Nanobody mutants against a cyclic nucleotide-binding domain-containing protein

Target, cyclic nucleotide-binding domain-containing protein: MKSGNFIELTFVVKGELQVEFINVEHVSRIMYVDDKPFIGMLGQAYTRQLTETSMQELTECINLENN

Starting nanobody, numbered sequentially along its chain: QVQLQESGGGLVQPGSSLRLSCAASGFKSDKGWYHWVRQAPGKGPEWVSIIFANGKYKNYATSVKGRFSISRDNPSKTLYLQMNSLRPEDSAVYYCARGKEIRIKGGHITGSFDYRGQGTQVTVSS

Predicted complex (target, then binder):
């Protein structure tokens, strides 16, 4: 799931699931739009849809570093 | 219209417990994050606790960890903050807040909030 600064996240792309390792330090925002979870990355204007499970895991990772 | 209303504050002695409530109404979506934030006189706001709307994830500021507990009753959509072992330093106005977006810098949350209630005063004094 998480290894160093990287976390495994599942994205929803055109109705299909794609798994990627993401550097947590490059995540600039997380949000809900119409009850669907999205993330934004540093240097990118667009956002990407996550699965709900991946949003929960990302939220836990970020808050652990903040406390 | 979206509303948040805090209650349950009061004047108590050190070592006492209090349970704060936050009633939420008018939200079309149950997604997002709920927060408790406090502000003492002459100080800026201090983040206290966060709970993911589904109740599965919770976290706390270091200053209250082990003493405070956040929870949410999903049917009533009421947010709670159980405060145990209260200290004079916990004296503040406590606010609940909700966010659909969390901004992050360097792996740390930089908060932004949709709404903020009127607050409830907690005073811990001998």
């Amino acid at each position: 799931m998480k290894s160093g600064n990287f976390i495994e996240l599942t994205f929803v792309v055109k109705g299909e699931l794609q798994v990627e390792f993401i550097n947590v330090e490059h995540v600039s925002r997380i949000m809900y739009v119409d009850d669907k979870p999205f993330i934004g990355m540093l240097g990118q204007a667009y956002t990407r849809q996550l699965t709900e499970t991946s949003m929960q895991e990302l939220t836990e990772c970020i808050n652990l570093e903040n406390n | 219209q979206v509303q948040l209303q805090e209650s349950g504050g009061g004047l108590v002695q050190p070592g006492s417990s209090l349970r704060l409530s936050c009633a939420a109404s008018g939200f079309k979506s149950d997604k997002g994050w709920y927060h408790w934030v406090r502000q003492a006189p002459g100080k800026g706001p201090e983040w206290v606790s966060i709970i993911f709307a589904n109740g599965k994830y919770k976290n706390y500021a270091t200053s209250v960890k082990g003493r405070f507990s956040i929870s949410r009753d999903n049917p009533s959509k009421t947010l709670y903050l159980q405060m145990n072992s209260l200290r004079p330093e916990d004296s503040a106005v406590y606010y609940c807040a909700r966010g659909k977006e969390i901004r992050i810098k360097g792996g740390h949350i930089t908060g932004s909030f949709d709404y903020r209630g009127q607050g409830t005063q907690v005073t811990v004094s001998s």

All structures and binding effects described here are predicted by computation, and none has been measured in a laboratory.

1. G107K puts a long, charged side chain into CDR3, where the binder's Gly107 only grazes target Glu25 and Ile62. Predicted binding is unchanged, so the starting design remains the parent, the best design so far and the basis of the next mutant. Lys107 brushes target Glu65 and Asn67, and binder Ile104 loses its packing against target Ile30. The lysine probably stays too exposed to add much.

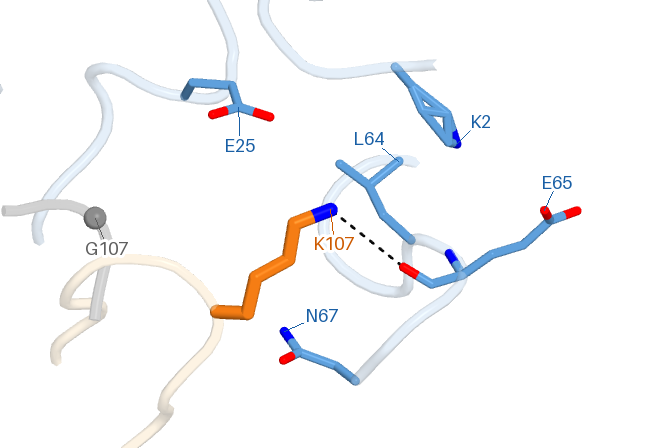
G107K near target Glu25, Glu65 and Asn67, with the old residue in gray, the new one in orange and target residues in blue. These views use one predicted model apiece and draw its polar contacts as dashes; a bond that most other predictions lack is treated as absent in the text.

2. W33L shrinks a CDR1 tryptophan that rests against Ile30, Met31 and Tyr32 on the target's strand and Met55 on its helix. The mutation is predicted to impair binding and is not kept. The mutant cannot be placed reliably, so its contacts are unknown. Leucine is hydrophobic too, but it is probably too small to span strand and helix as the indole ring does.

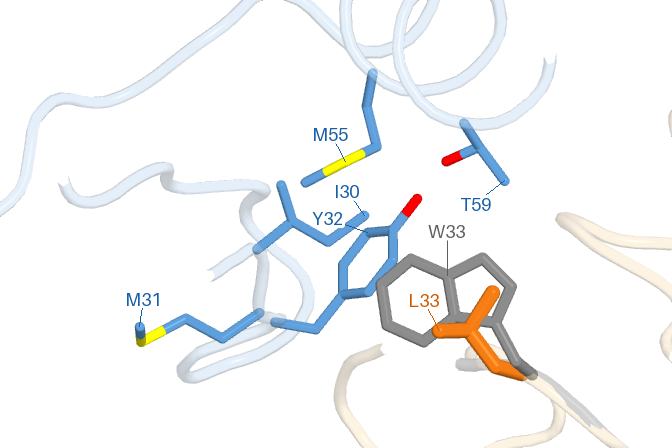
W33L laid onto the parent's pose, with target Ile30, Met31, Tyr32 and Met55.

3. I50Q makes a CDR2 position polar, replacing an isoleucine that has no consistent contact with the target. The mutant scores far below the parent and yields no trustworthy pose. Direct contacts do not explain this result. One possibility is that the isoleucine supports neighbouring binder side chains in a way that glutamine cannot.

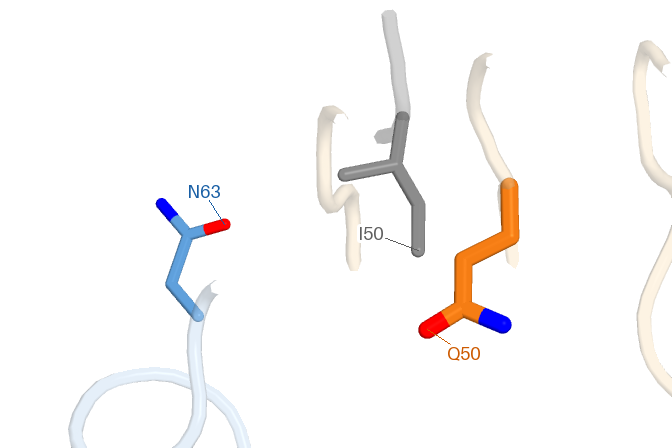
I50Q, shown with target Asn63.

4. K31Y replaces a CDR1 lysine that lies against target Tyr32 and Asp35 and forms a salt bridge with target Glu52. Predicted binding is improved, and this mutant becomes the parent. Tyr31 gives up the salt bridge but both packs against target Asp35 and hydrogen-bonds to it. Elsewhere, binder Pro45, Tyr57 and Asn59 gain contacts with target Asn66, Met55 and Thr59, respectively, while others lapse, including the backbone bond from binder Lys100 to target Tyr32. The ring may suit the target's Asp35 loop better than a flexible lysine does, though the wider rearrangement could also contribute.

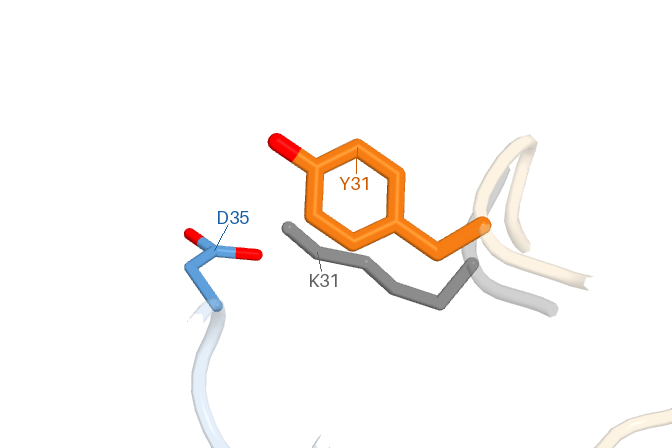
K31Y beside target Asp35, with the old binder laid onto the new pose.

5. N54D adds a negative charge to CDR2, at an asparagine that makes only glancing contact with target Tyr32. The mutation is predicted to be tolerated, but it brings no gain and is not carried forward. Asp54 has no persistent partner on the target, which suggests that the position is peripheral enough to accept a charged residue of similar shape.

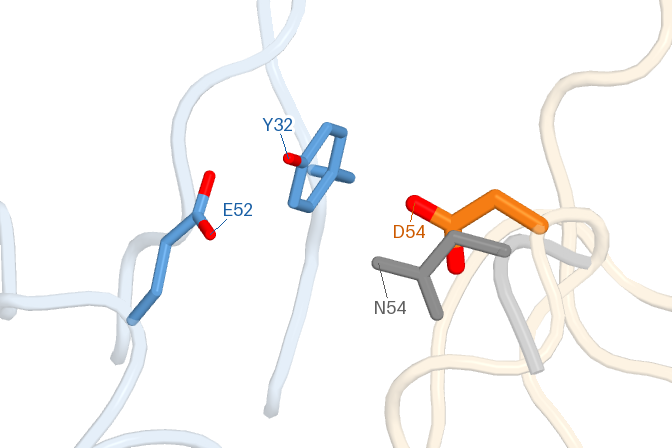
N54D, shown with target Tyr32 and Glu52.

6. I109W enlarges a CDR3 isoleucine that packs against target Leu64 and shares a backbone hydrogen bond with target Asn63. The result is a predicted loss, and the parent stands. Trp109 still reaches Leu64, but the backbone bond is gone, the pose shifts, and binder Pro45 loses its bond to target Asn66. The bulky ring probably prevents CDR3 from lying close along this target loop.

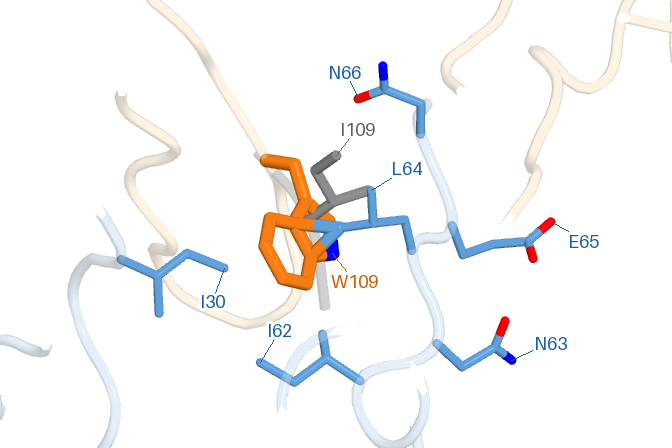
I109W beside target Ile62, Asn63, Leu64 and Asn66.

7. I104H+G106Y+H108T changes three CDR3 residues. Binder Ile104 packs against target Val27, Ser28, Ile30 and Ile62 and pairs its backbone with Ser28. Binder Gly106 skims target Glu25, while binder His108 touches target Asn63 and hydrogen-bonds to Asn67 and the Glu65 backbone. The combination is predicted to be severely damaging, and no reliable pose emerges. A polar histidine in a hydrophobic patch is a plausible cause, but the three effects cannot be separated.

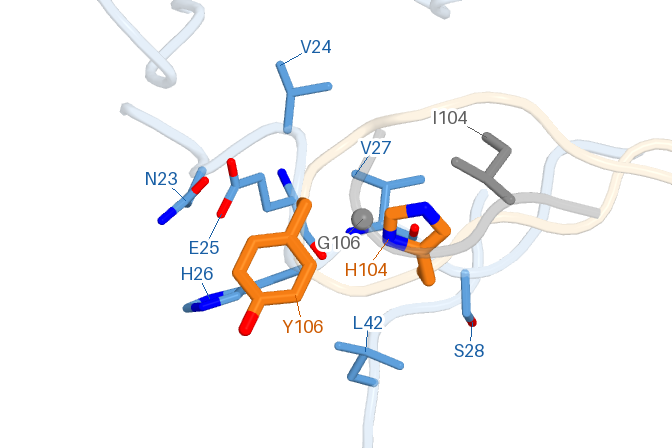
I104H+G106Y laid onto the parent's pose, with target Glu25, Val27 and Ser28.

8. F52L trades a CDR2 phenylalanine, which leans on target Tyr32, for a smaller aliphatic residue. This mutant scores far above the parent and replaces it, carrying K31Y+F52L forward. Leu52 keeps the Tyr32 contact and adds target Gln56. Binder Trp33 gains packing against target Met31 and Met55, and binder Ser29 recovers a hydrogen bond to target Asp35, although binder Pro45 and Tyr57 lose some contacts. Leucine seems to fit better between the target's strand and helix, which may let the nearby tryptophan settle in.

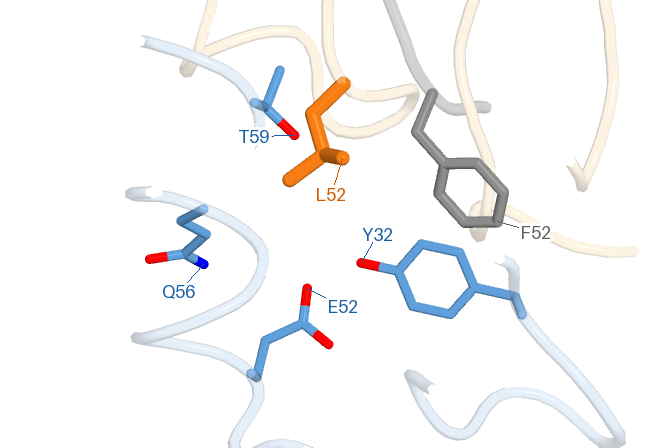
F52L among target Tyr32, Glu52, Gln56 and Thr59.

9. Y57R introduces a positive charge in CDR2, where the tyrosine hydrogen-bonds to target Gln56 and lies against both Gln56 and Glu60. Predicted binding is sharply reduced, and the parent is retained. Arg57 bonds to the backbone of Glu60 without forming a salt bridge. The pose shifts, and binder Trp33 loses target Met31 and Met55. In this background, the tyrosine appears to help hold the binder in place on the helix.

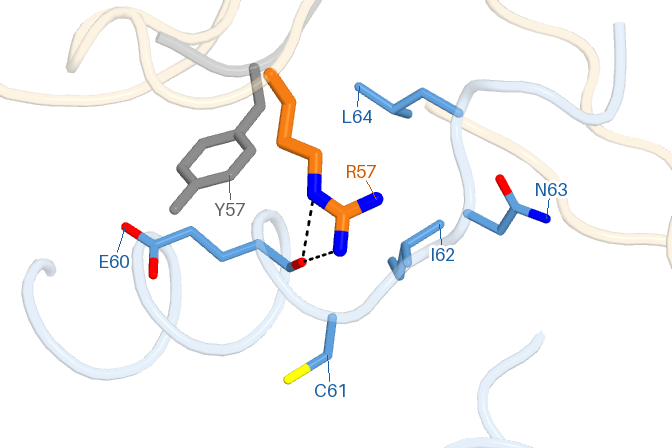
Y57R near target Glu60, Ile62 and Leu64, with the old binder laid onto the new pose.

10. G32F places a large ring at the binder's Gly32, a CDR1 residue in faint contact with target Tyr32. A large predicted loss follows, so the glycine stays. Phe32 finds no stable contact, and its neighbours suffer: binder Ser29 lets go of target Asp35, and binder Trp33 of target Met31 and Met55. The loop may need glycine's small size or backbone freedom to present those side chains.

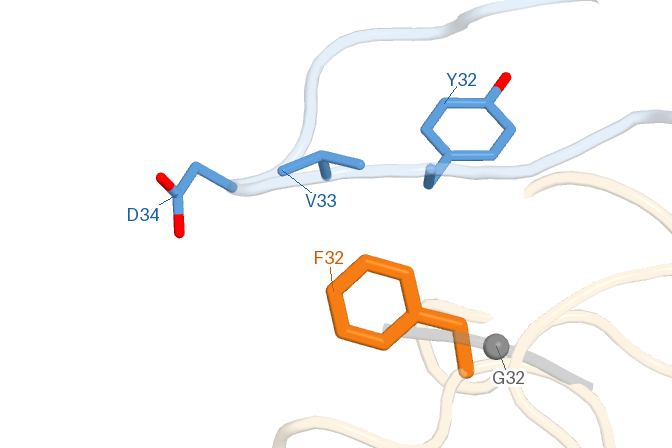
G32F near target Tyr32, Val33 and Asp34, with the old binder laid onto the new pose.

11. R103T+I104H+G106K alters CDR3 beside the target's strand. Binder Arg103 lightly touches target Ser28 and Arg29, and binder Gly106 grazes target Glu25. Binder Ile104 sits against target Val27 and Ile30, with a backbone bond to Ser28. Together the mutations are predicted to impair binding greatly, and the modelled pose is too uncertain to read. I104H is shared with mutant 7, which casts suspicion on it, although neither mutant isolates it.

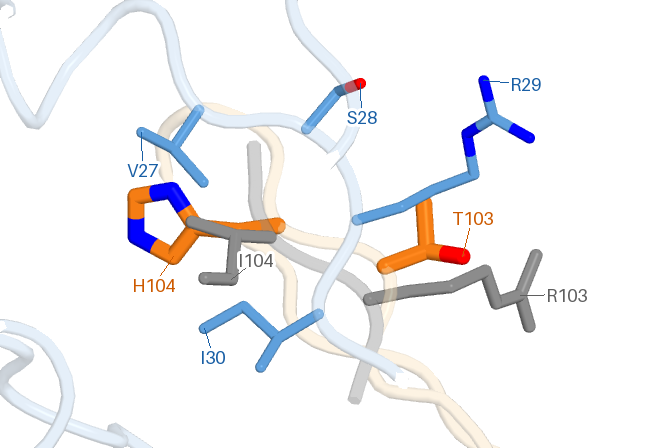
R103T+I104H, shown with target Val27, Ser28, Arg29 and Ile30.

12. Y31W+G32Y+R103Y adds aromatic bulk to CDR1 and CDR3. In the parent, Tyr31 packs against target Tyr32 and Asp35, while binder Gly32 and Arg103 only skim the target's strand. The mutant scores far below the parent and has no dependable pose. A ring at binder position 32 could be enough to account for this, given G32F, but the other two mutations may contribute.

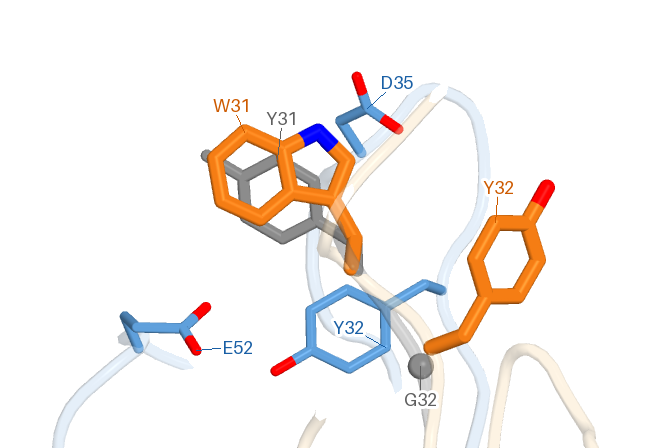
Y31W+G32Y laid onto the parent's pose, with target Tyr32, Asp35 and Glu52.

13. K100V+I102V+R103Y changes the CDR3 segment that pairs with the target's strand. Binder Lys100 and Ile102 make backbone hydrogen bonds to target Tyr32 and Ile30, respectively. Ile102 also packs against target Ile30 and Ile62, and binder Arg103 brushes target Ser28 and Arg29. Predicted binding is greatly reduced, and the set is dropped. With no reliable pose, the cause is uncertain. Valine generally suits strands, so lost side-chain packing may matter more here than backbone preference.

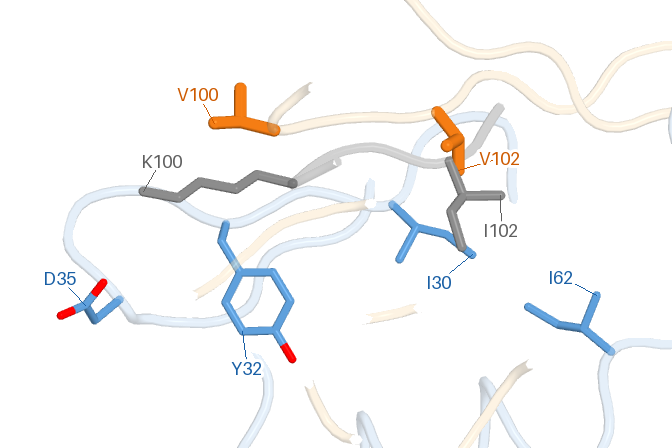
K100V+I102V, shown with target Ile30, Tyr32, Asp35 and Ile62.

14. Y57R+S112A+F113I again replaces the binder tyrosine that contacts target Gln56 and Glu60, now along with two CDR3 residues that have no regular target contact. The combination is predicted to be advantageous, and all three mutations enter the parent. Arg57 packs against Gln56 and Glu60 and this time forms a salt bridge with Glu60, while binder His108 loses a hydrogen bond to target Asn63. Binder Ala112 and Ile113 still make no lasting contact. Since Y57R alone is a large predicted loss on the same parent, one or both CDR3 mutations probably act indirectly, perhaps by adjusting the base of the loop. The gain belongs to the set, and the salt bridge's share is unknown.

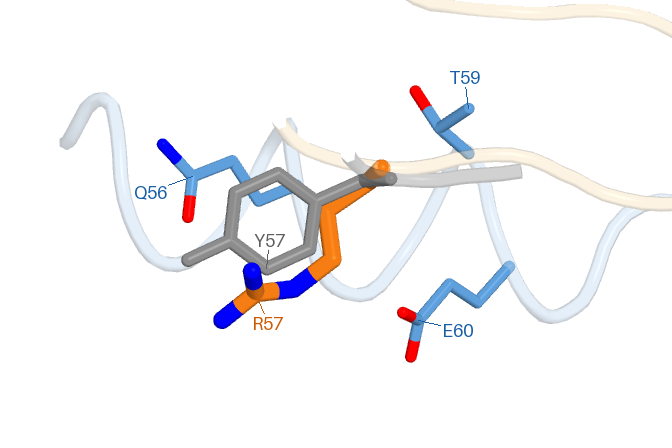
Y57R beside target Gln56, Thr59 and Glu60.

15. I109Y puts a phenol ring in place of the CDR3 isoleucine that touches target Leu64 and pairs with the backbone of target Asn63. The mutation is predicted to be highly damaging and is not kept. Tyr109 packs against target Ile62 and Leu64 but lacks the backbone bond. Binder Thr62 and His108 lose hydrogen bonds to target Glu65, and binder Ile102 loses target Ile62. As with tryptophan, an aromatic residue here seems to disrupt the close fit along the target's terminal loop.

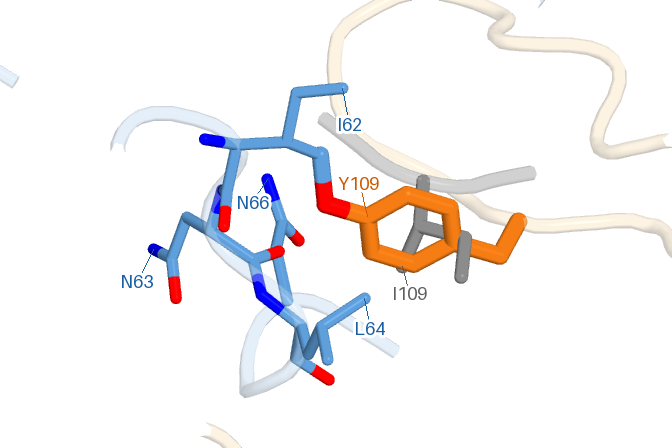
I109Y beside target Ile62, Asn63, Leu64 and Asn66.

16. W33F substitutes a smaller aromatic for the CDR1 tryptophan, which now hydrogen-bonds to target Thr59 as well as covering Ile30, Met31, Tyr32 and Met55. The predicted loss is large, and the tryptophan stays. Phe33 retains only target Ile30 and Tyr32. The binder shifts, and its Ile50 comes away from target Thr59 and Leu64. Taken with W33L, this suggests that the site needs the full breadth of the indole and perhaps its hydrogen-bond donor.

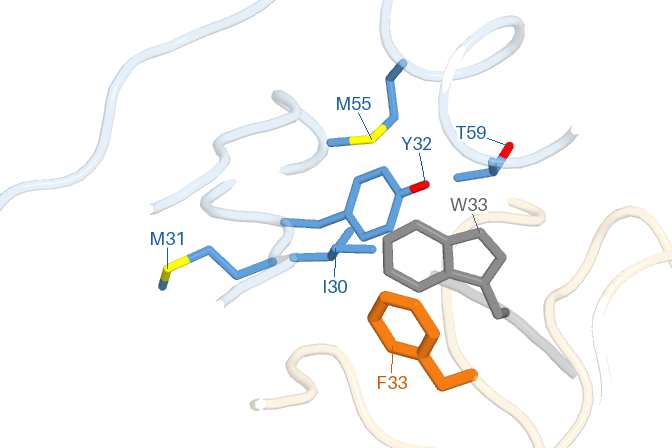
W33F among target Ile30, Met31, Tyr32, Met55 and Thr59.

17. L52Y returns a ring to the CDR2 position where leucine nestles against target Tyr32, Gln56 and Thr59. The mutant scores far below the parent. Tyr52 makes a hydrogen bond to target Tyr32 but keeps none of the leucine's packing. Both phenylalanine and tyrosine fare much worse than leucine in the predictions, so this space probably suits a compact, branched side chain better than a flat ring.

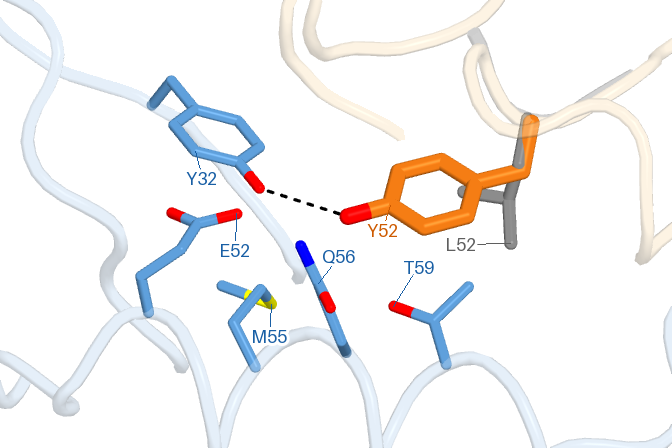
L52Y near target Tyr32, Gln56 and Thr59, with the old binder laid onto the new pose.

18. I102Y enlarges the CDR3 isoleucine that packs against target Ile30 and Ile62 and pairs its backbone with Ile30. It is predicted to impair binding severely and is set aside. Tyr102 keeps both interactions with Ile30 but loses Ile62. The pose changes, taking binder Trp33 off target Met31 and Tyr32. The ring is probably too large for the space between the target's isoleucines.

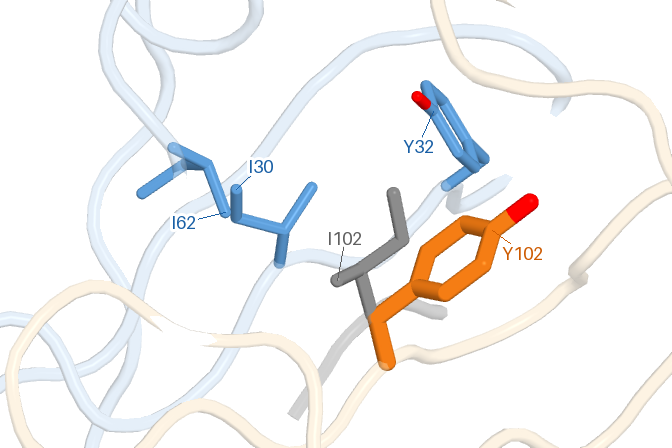
I102Y beside target Ile30, Tyr32 and Ile62.

19. R57F removes the charge from the CDR2 arginine that lies along target Gln56 and Glu60 and forms a salt bridge with the latter. Predicted binding is much reduced, so the arginine is retained. Phe57 instead meets target Ile62 and Asn63 in a displaced pose, and binder Trp33 loses target Met31 and Tyr32. Phenylalanine cannot make the polar bonds available to tyrosine or arginine, which may be why it leaves this polar face of the helix.

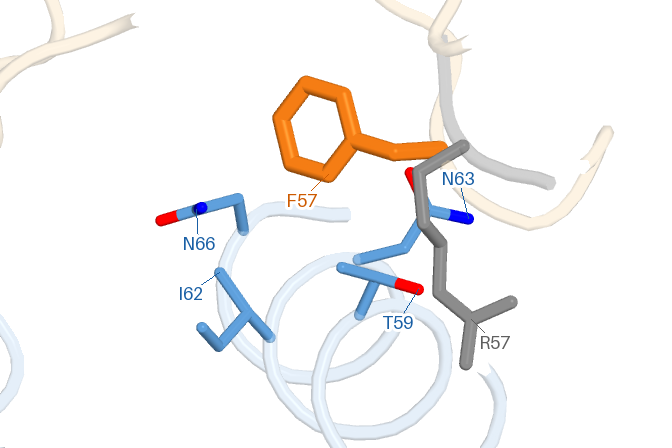
R57F near target Thr59, Ile62 and Asn63, with the old binder laid onto the new pose.

The best design overall is mutant 14, which carries K31Y+F52L+Y57R+S112A+F113I. Its predicted binding is greatly improved over the starting design, and its interface is modelled with confidence.

Final sequence: QVQLQESGGGLVQPGSSLRLSCAASGFKSDYGWYHWVRQAPGKGPEWVSIILANGKRKNYATSVKGRFSISRDNPSKTLYLQMNSLRPEDSAVYYCARGKEIRIKGGHITGAIDYRGQGTQVTVSS

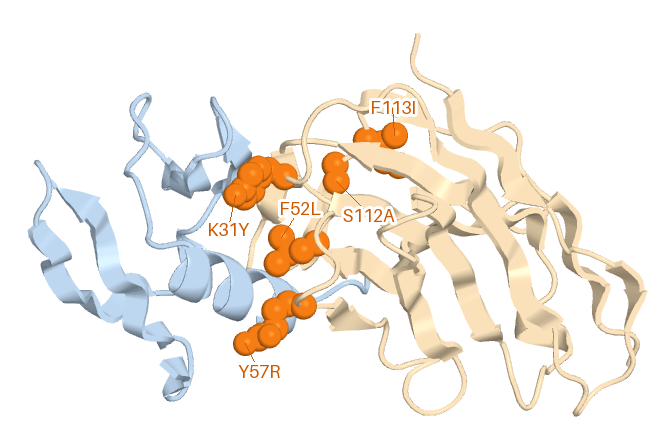
The whole final complex, with the target in pale blue, the binder in pale orange and the side chains that differ from the start as orange spheres.

The predictions favor a binder that pairs its CDR3 backbone with the target's Ser28 to Tyr32 strand and covers the adjoining hydrophobic surface with closely fitting side chains. Binder Lys100, Ile102 and Ile104 supply the pairing, and the two isoleucines pack against target Ile30 and Ile62. Binder Ile109 plays a similar part at target Asn63 and Leu64. Between strand and helix, the preferred binder residues are tryptophan at 33 and leucine at 52, alongside a hydrophobic Ile50 that reaches target Thr59 and Leu64 in the final model.

Around this core, the predictions favor side chains that can both pack and make polar bonds. Binder Tyr31 suits the target's Asp35 loop, and binder position 57 meets target Gln56 and Glu60 with tyrosine, or with arginine when S112A+F113I accompanies it. Lysine at binder position 107 and aspartate at 54 are tolerated without predicted benefit. The changes to avoid in the binder are aromatic rings at 32, 52, 102 and 109, smaller residues at 33, glutamine at 50 and phenylalanine at 57. Histidine at 104 is also suspect, though the evidence comes only from combined mutations.